Mutating a minibinder against an ABC transporter substrate-binding protein

The starting design was a 63-residue helical minibinder whose third helix lay against a largely helical surface of an ABC transporter substrate-binding protein from Comamonadaceae. Every structure and binding effect described here was predicted by computation, and none was measured.

Target sequence: MGEAGDGFMGVMPYRYYYDTSAKAPMLEKIRAMRPEYQSTAYTQGFLTAMLFTEAAKRTLDAGKPLDGKNLKAALNSIKDFDTGGLIGVPITIKGNSIPVGRVYRADMKAQKMVAASDWISLDK

Starting design: MTREEVIEEIKRKYREAGFDEGAVDEGEIQLEEQMSPSEVDFALEGTLDLLNFDPDFLHNLHN

Structure prediction before any mutation:
Amino acid sequence: MGEAGDGFMGVMPYRYYYDTSAKAPMLEKIRAMRPEYQSTAYTQGFLTAMLFTEAAKRTLDAGKPLDGKNLKAALNSIKDFDTGGLIGVPITIKGNSIPVGRVYRADMKAQKMVAASDWISLDK
Amino acid sequence: MTREEVIEEIKRKYREAGFDEGAVDEGEIQLEEQMSPSEVDFALEGTLDLLNFDPDFLHNLHN
Repeated sequence: MGEAGDGFMGVMPYRYYYDTSAKAPMLEKIRAMRPEYQSTAYTQGFLTAMLFTEAAKRTLDAGKPLDGKNLKAALNSIKDFDTGGLIGVPITIKGNSIPVGRVYRADMKAQKMVAASDWISLDK
Repeated sequence: MTREEVIEEIKRKYREAGFDEGAVDEGEIQLEEQMSPSEVDFALEGTLDLLNFDPDFLHNLHN
């Protein structure tokens, strides 16, 4: 089964937790805190809080209260946000999604995923 | 911690930072709409870790 499963490819919207192929300072900090594997759902939750905090900062800088209307507007203003490598390119918020991903290939011998593409746009 | 306890702790941290109650509740709804129920627990862990990882960041919003 290992040889039959080797080379499976999939698109991941967040950097694979053990992907050390490039500098990812935020992911490095997270791994120091939680060395055991974390899923892309975990990374999404972590990044969501980062984005909410950025939106709050923008809202307060504009002299506005931290209510839902102002925070939603601030979220939708975010362009080219540096995620600290949780996603390998700067991101722009477009409604419900962040339309980028990276192809990974399964290495069943090493029990890990290996990057098989650059970060690609999923928004077509 | 149970899912409910994690959610209440996250909401508490945001309210202490000055987020309106409507904004806190709306953020939870959007997360649940974007993820399957089985993924929500992992996402909540990630959110809480960010808030615990940089507690001064939320406090520094008000200087």

On helix 3, binder D49 formed a salt bridge with target R34, while binder L50 sat against target F46, A49 and M50. The binder's F19/D20 loop lay beside target L66, and helix 4 reached target T53, A56 and K57. Below, "the template" means the best design so far, and residues belong to the binder unless marked as the target's.

1. G18V replaced a loop glycine that only grazed target L66. The design underperformed the template in silico and had no reliable pose. The loop may need a backbone shape that suits glycine better than a branched residue.

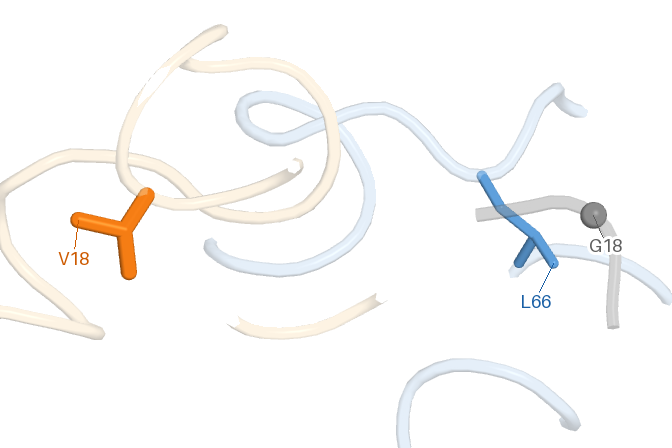
G18V overlaid on the template near target L66, with the old side chain gray, the new one orange and target residues blue. The close-ups each come from a single predicted structure, whose polar contacts are dashed; a bond that most other predictions lack is treated as absent in the text.

2. E45Q and G46A changed neighbors on helix 3, where E45 rested on target Y42 and G46 lightly touched target Y42, G45 and F46. The pair was predicted to destabilize the complex severely, and no dependable binding mode emerged. Even a methyl group at position 46 might crowd the target, though the lost charge could also have mattered.

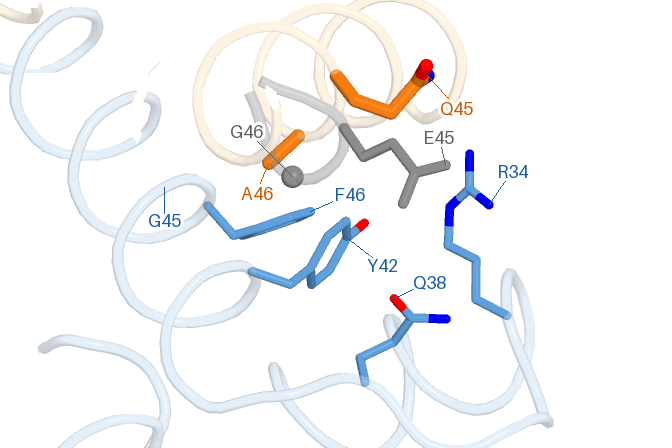
E45Q and G46A with target R34, Y42, G45 and F46.

3. G46M put a long side chain at the same close approach, while L50I reshaped the leucine lying against target F46, A49 and M50. This design was expected to be a much weaker binder. It could not be placed with confidence, perhaps because methionine lacked room or isoleucine fitted the hydrophobic patch poorly.

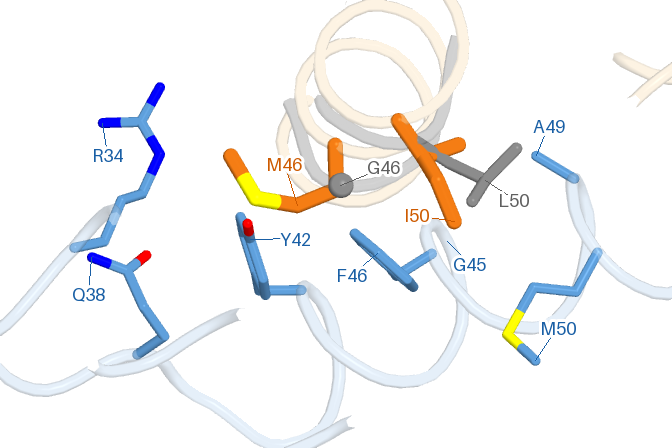
G46M and L50I overlaid near target Y42, G45, F46, A49 and M50.

4. T47N came with F53I. T47 had hydrogen-bonded to the backbone of target G45 and touched target A49, and F53 had leaned on target K29. In silico, the design underperformed by a wide margin and left no trustworthy pose. A larger polar group at 47 or the missing ring at 53 could have been responsible.

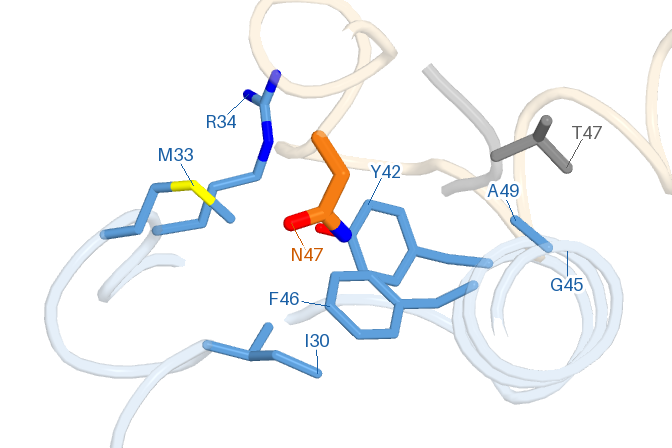
T47N overlaid near target G45, F46 and A49.

5. D20I, A23H and A43M were tested together. D20 shared a backbone hydrogen bond with target L66, both D20 and A23 touched target D67, and A43 brushed target A41, Y42 and G45. A weaker binder was predicted, with its placement uncertain. Bulky replacements for two alanines near the target may have been hard to accommodate.

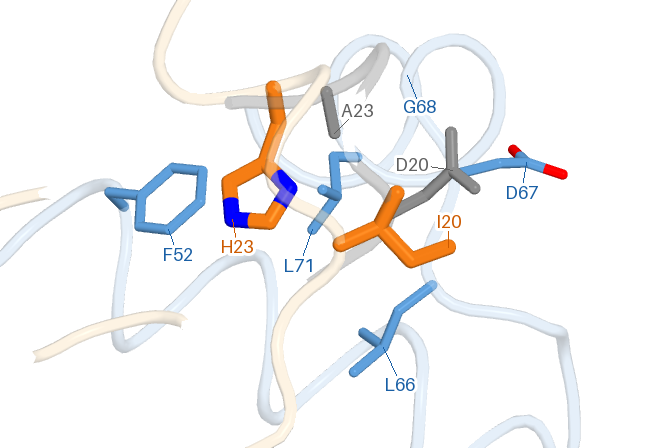
D20I and A23H with target L66, D67, G68 and L71.

6. L61S shortened the helix 4 residue that covered target A56 and K57. The mutation was predicted to destabilize the complex. There was no clear pose to inspect, but a small polar serine probably could not replace leucine's nonpolar contact.

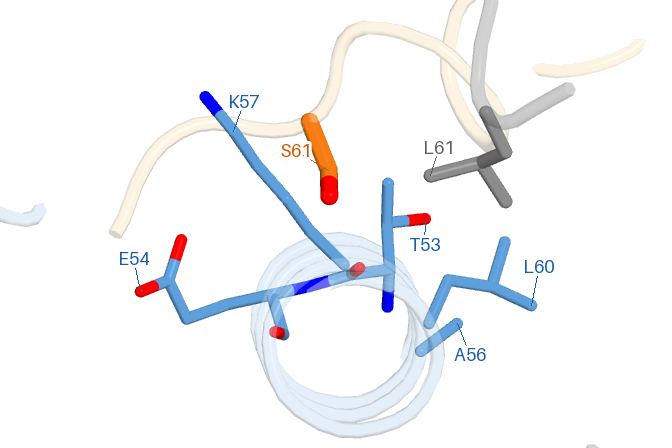
L61S overlaid near target A56, K57 and L60.

7. Q30M changed a helix 2 residue with no consistent target contact, and T47A removed the hydroxyl group from the residue bonded to target G45. The design outperformed the starting sequence in silico and became the template. M30 reached target T48 and L75, while A47 only skimmed target G45, F46 and A49. New hydrophobic packing plausibly outweighed the lost hydrogen bond, although a smaller residue at 47 may itself have helped.

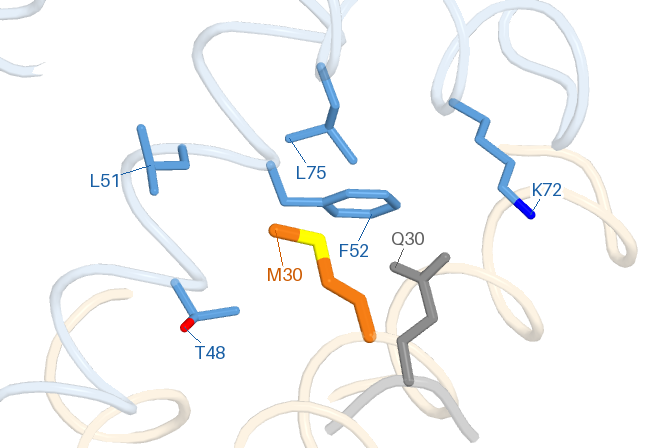
Q30M with target T48, F52 and L75.

8. F19I and F53A removed two aromatic rings, the first nestled among target F52, A56, L66 and L71, the second against target K29 and M33. Predicted binding was much weaker, and no convincing pose remained. Stripping nonpolar surface from two separate patches was a likely cause, but the mutations need not have shared the blame equally.

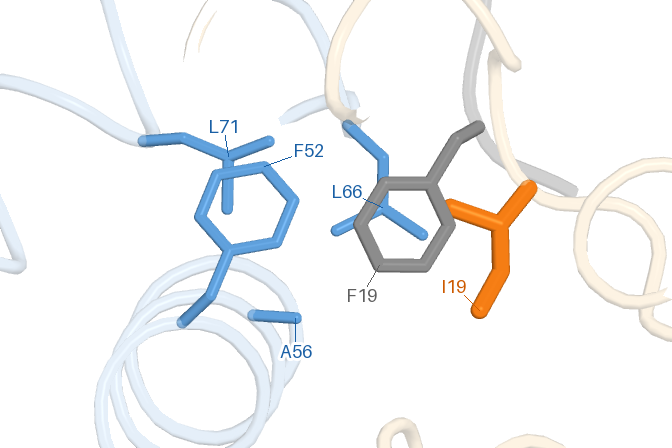
F19I overlaid near target F52, A56, L66 and L71.

9. E39P replaced a glutamate early in helix 3 that rested on target A41. It was predicted to destabilize the complex greatly, leaving the binder's position unresolved. Proline lacks an amide hydrogen and restricts the backbone, so it may have disturbed how this helix met the target.

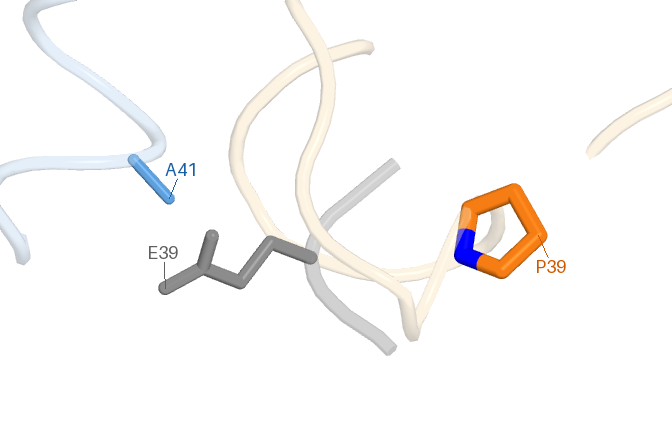
E39P overlaid near target A41.

10. G22S added a small polar side chain where helix 2 just reached target G68. The result was expected to be a stronger binder, and S22 joined the template. The serine hydrogen-bonded to the backbone of target G68, which probably explained the gain, though replacing glycine can also steady a helix.

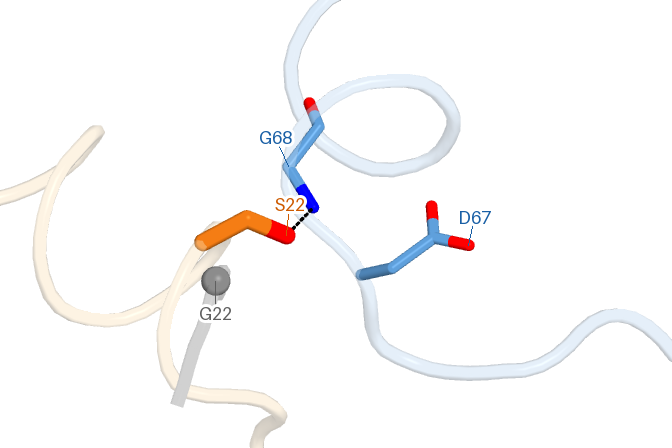
G22S with target D67 and G68.

11. E45D, D49E and L50Q all altered helix 3. E45 had touched target Y42, D49 had paired with target R34 and hydrogen-bonded to target Y42, and L50 had covered target F46, A49 and M50. The design underperformed badly in silico, without a credible pose. Both acids kept their charge but changed their reach, which may have spoiled the geometry, and glutamine was probably too polar for the leucine's patch.

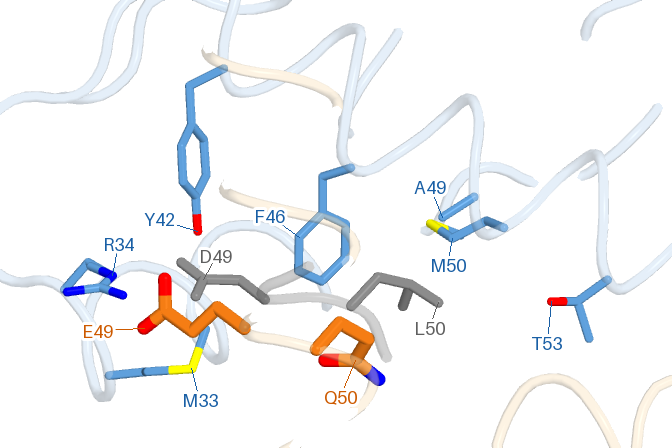
D49E and L50Q overlaid near target R34, Y42, F46 and M50.

12. E26K reversed a charge beside target K72, F42V trimmed a ring lying on target A41, and G46V added bulk next to target Y42, G45 and F46. Together they were predicted to be strongly destabilizing, and the binder had no well-defined placement. Repulsion between lysines and crowding at 46 were both plausible, but neither was isolated here.

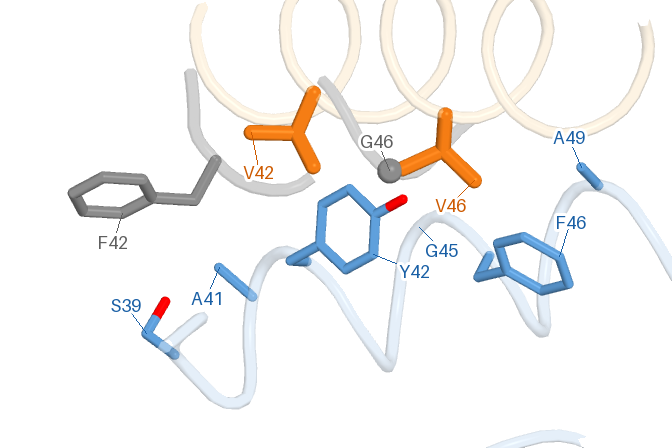
F42V and G46V with target A41, Y42, G45 and F46.

13. M35L, E39R and L61Q changed the residues touching target Q44, target A41, and target A56 and K57, respectively. This design was expected to bind more weakly than the template. L35 and R39 kept those partners, R39 added a hydrogen bond to target T40, and L58 gained contact with target T53. Q61 touched target T53 and K57 but left target A56, so losing that nonpolar contact may have outweighed the additions.

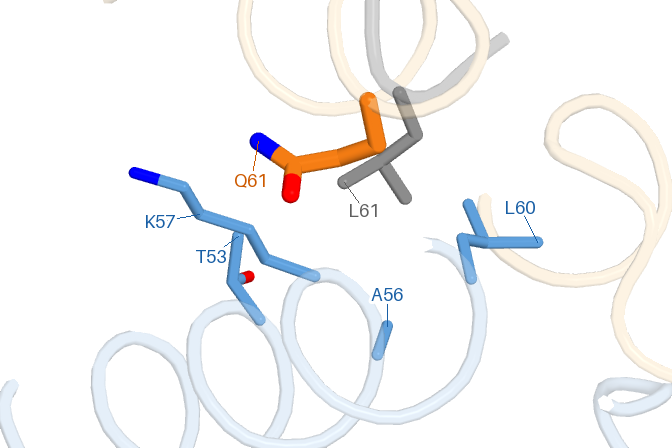
L61Q with target T53, A56 and K57.

14. G46A was tested alone, at the glycine that skirted target Y42, G45 and F46. It underperformed heavily in silico and gave no reliable pose. One methyl group was enough, which suggested that the helices approached too closely for any side chain. The same crowding could account for designs 2, 3 and 12.

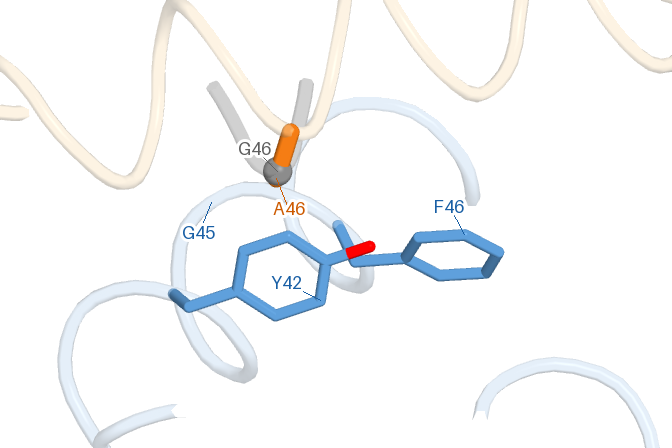
G46A overlaid near target Y42, G45 and F46.

15. F19I, D20L and G27M changed the loop and helix 2. F19 had contacted target F52, A56, L66 and L71, D20 had met target L66 and D67, and G27 had scarcely reached target F52. The combination was predicted to stabilize the complex greatly and became the template. M27 now lay against target F52, L20 kept the backbone bond while adding packing on target L66, and E26 gained a salt bridge with target K72. I19 retained only target L66, Y14 left target F52, and A23 left target D67 and L71. M27 and L20 may have compensated for the lost ring, but no single mutation could be credited. Since F19I was tolerated here, F53A became the likelier culprit in design 8.

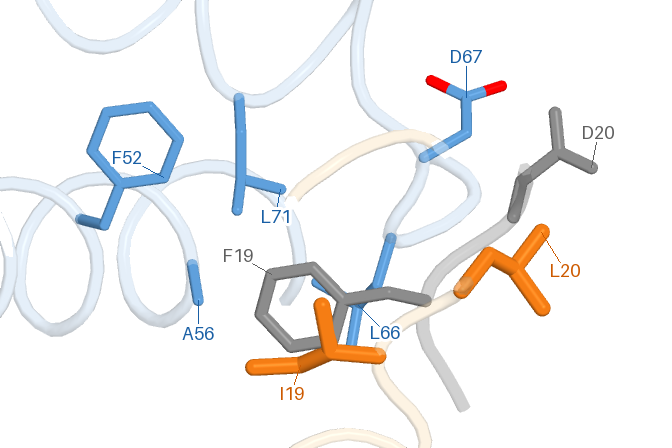
F19I and D20L with target F52, L66, D67 and L71.

16. F42Q replaced a ring by then in only glancing contact with target S39, A41 and Y42, and L61W enlarged the residue on target A56 and K57. A far weaker binder was predicted. Q42 hydrogen-bonded to target S39, while W61 met target M26, D82 and T83, and I19 lost target L66. These different partners suggested a shifted binder, possibly because tryptophan did not fit the leucine's site.

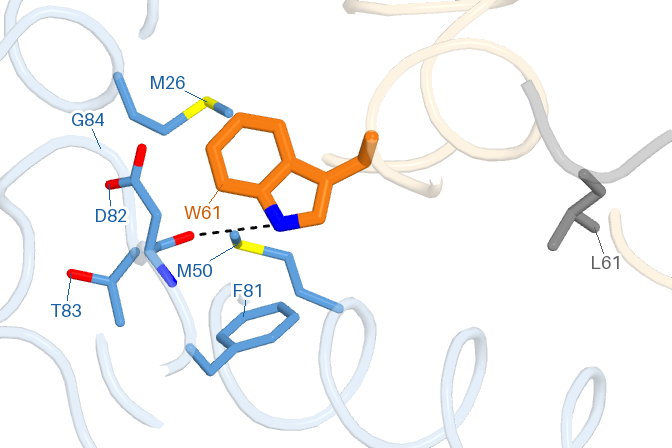
L61W near target M26, D82 and T83, with the old binder laid onto the new pose.

Design 15 was the best overall and was expected to be a much stronger binder than the starting design, with a confidently modelled interface. It carried F19I, D20L, G22S, G27M, Q30M and T47A.

Final design: MTREEVIEEIKRKYREAGILESAVDEMEIMLEEQMSPSEVDFALEGALDLLNFDPDFLHNLHN

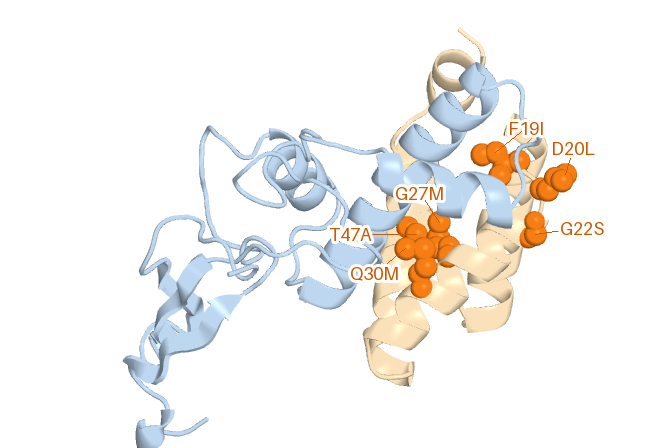
The final complex, with the target pale blue, the binder pale orange and side chains that differ from the start as orange spheres.

For this target, the predictions favored a closely seated helix 3, with glycine at 46, aspartate at 49 for target R34 and Y42, leucine at 50 for target F46, A49 and M50, and phenylalanine at 53 for target M33 and F46. Of these, only the glycine was tested alone. They also favored methionines at 27 and 30 over the patch formed by target F52 and L75, and aliphatic residues at 19 and 20 beside target L66, all introduced in combinations. Serine at 22 suited the backbone of target G68, glutamate at 26 complemented target K72, and leucine at 61 fitted target A56 and K57. The predictions disfavored added bulk at 46, proline at 39, valine at 18 and serine at 61, along with designs that carried glutamine or tryptophan at 61 or reworked the D49/L50 pair.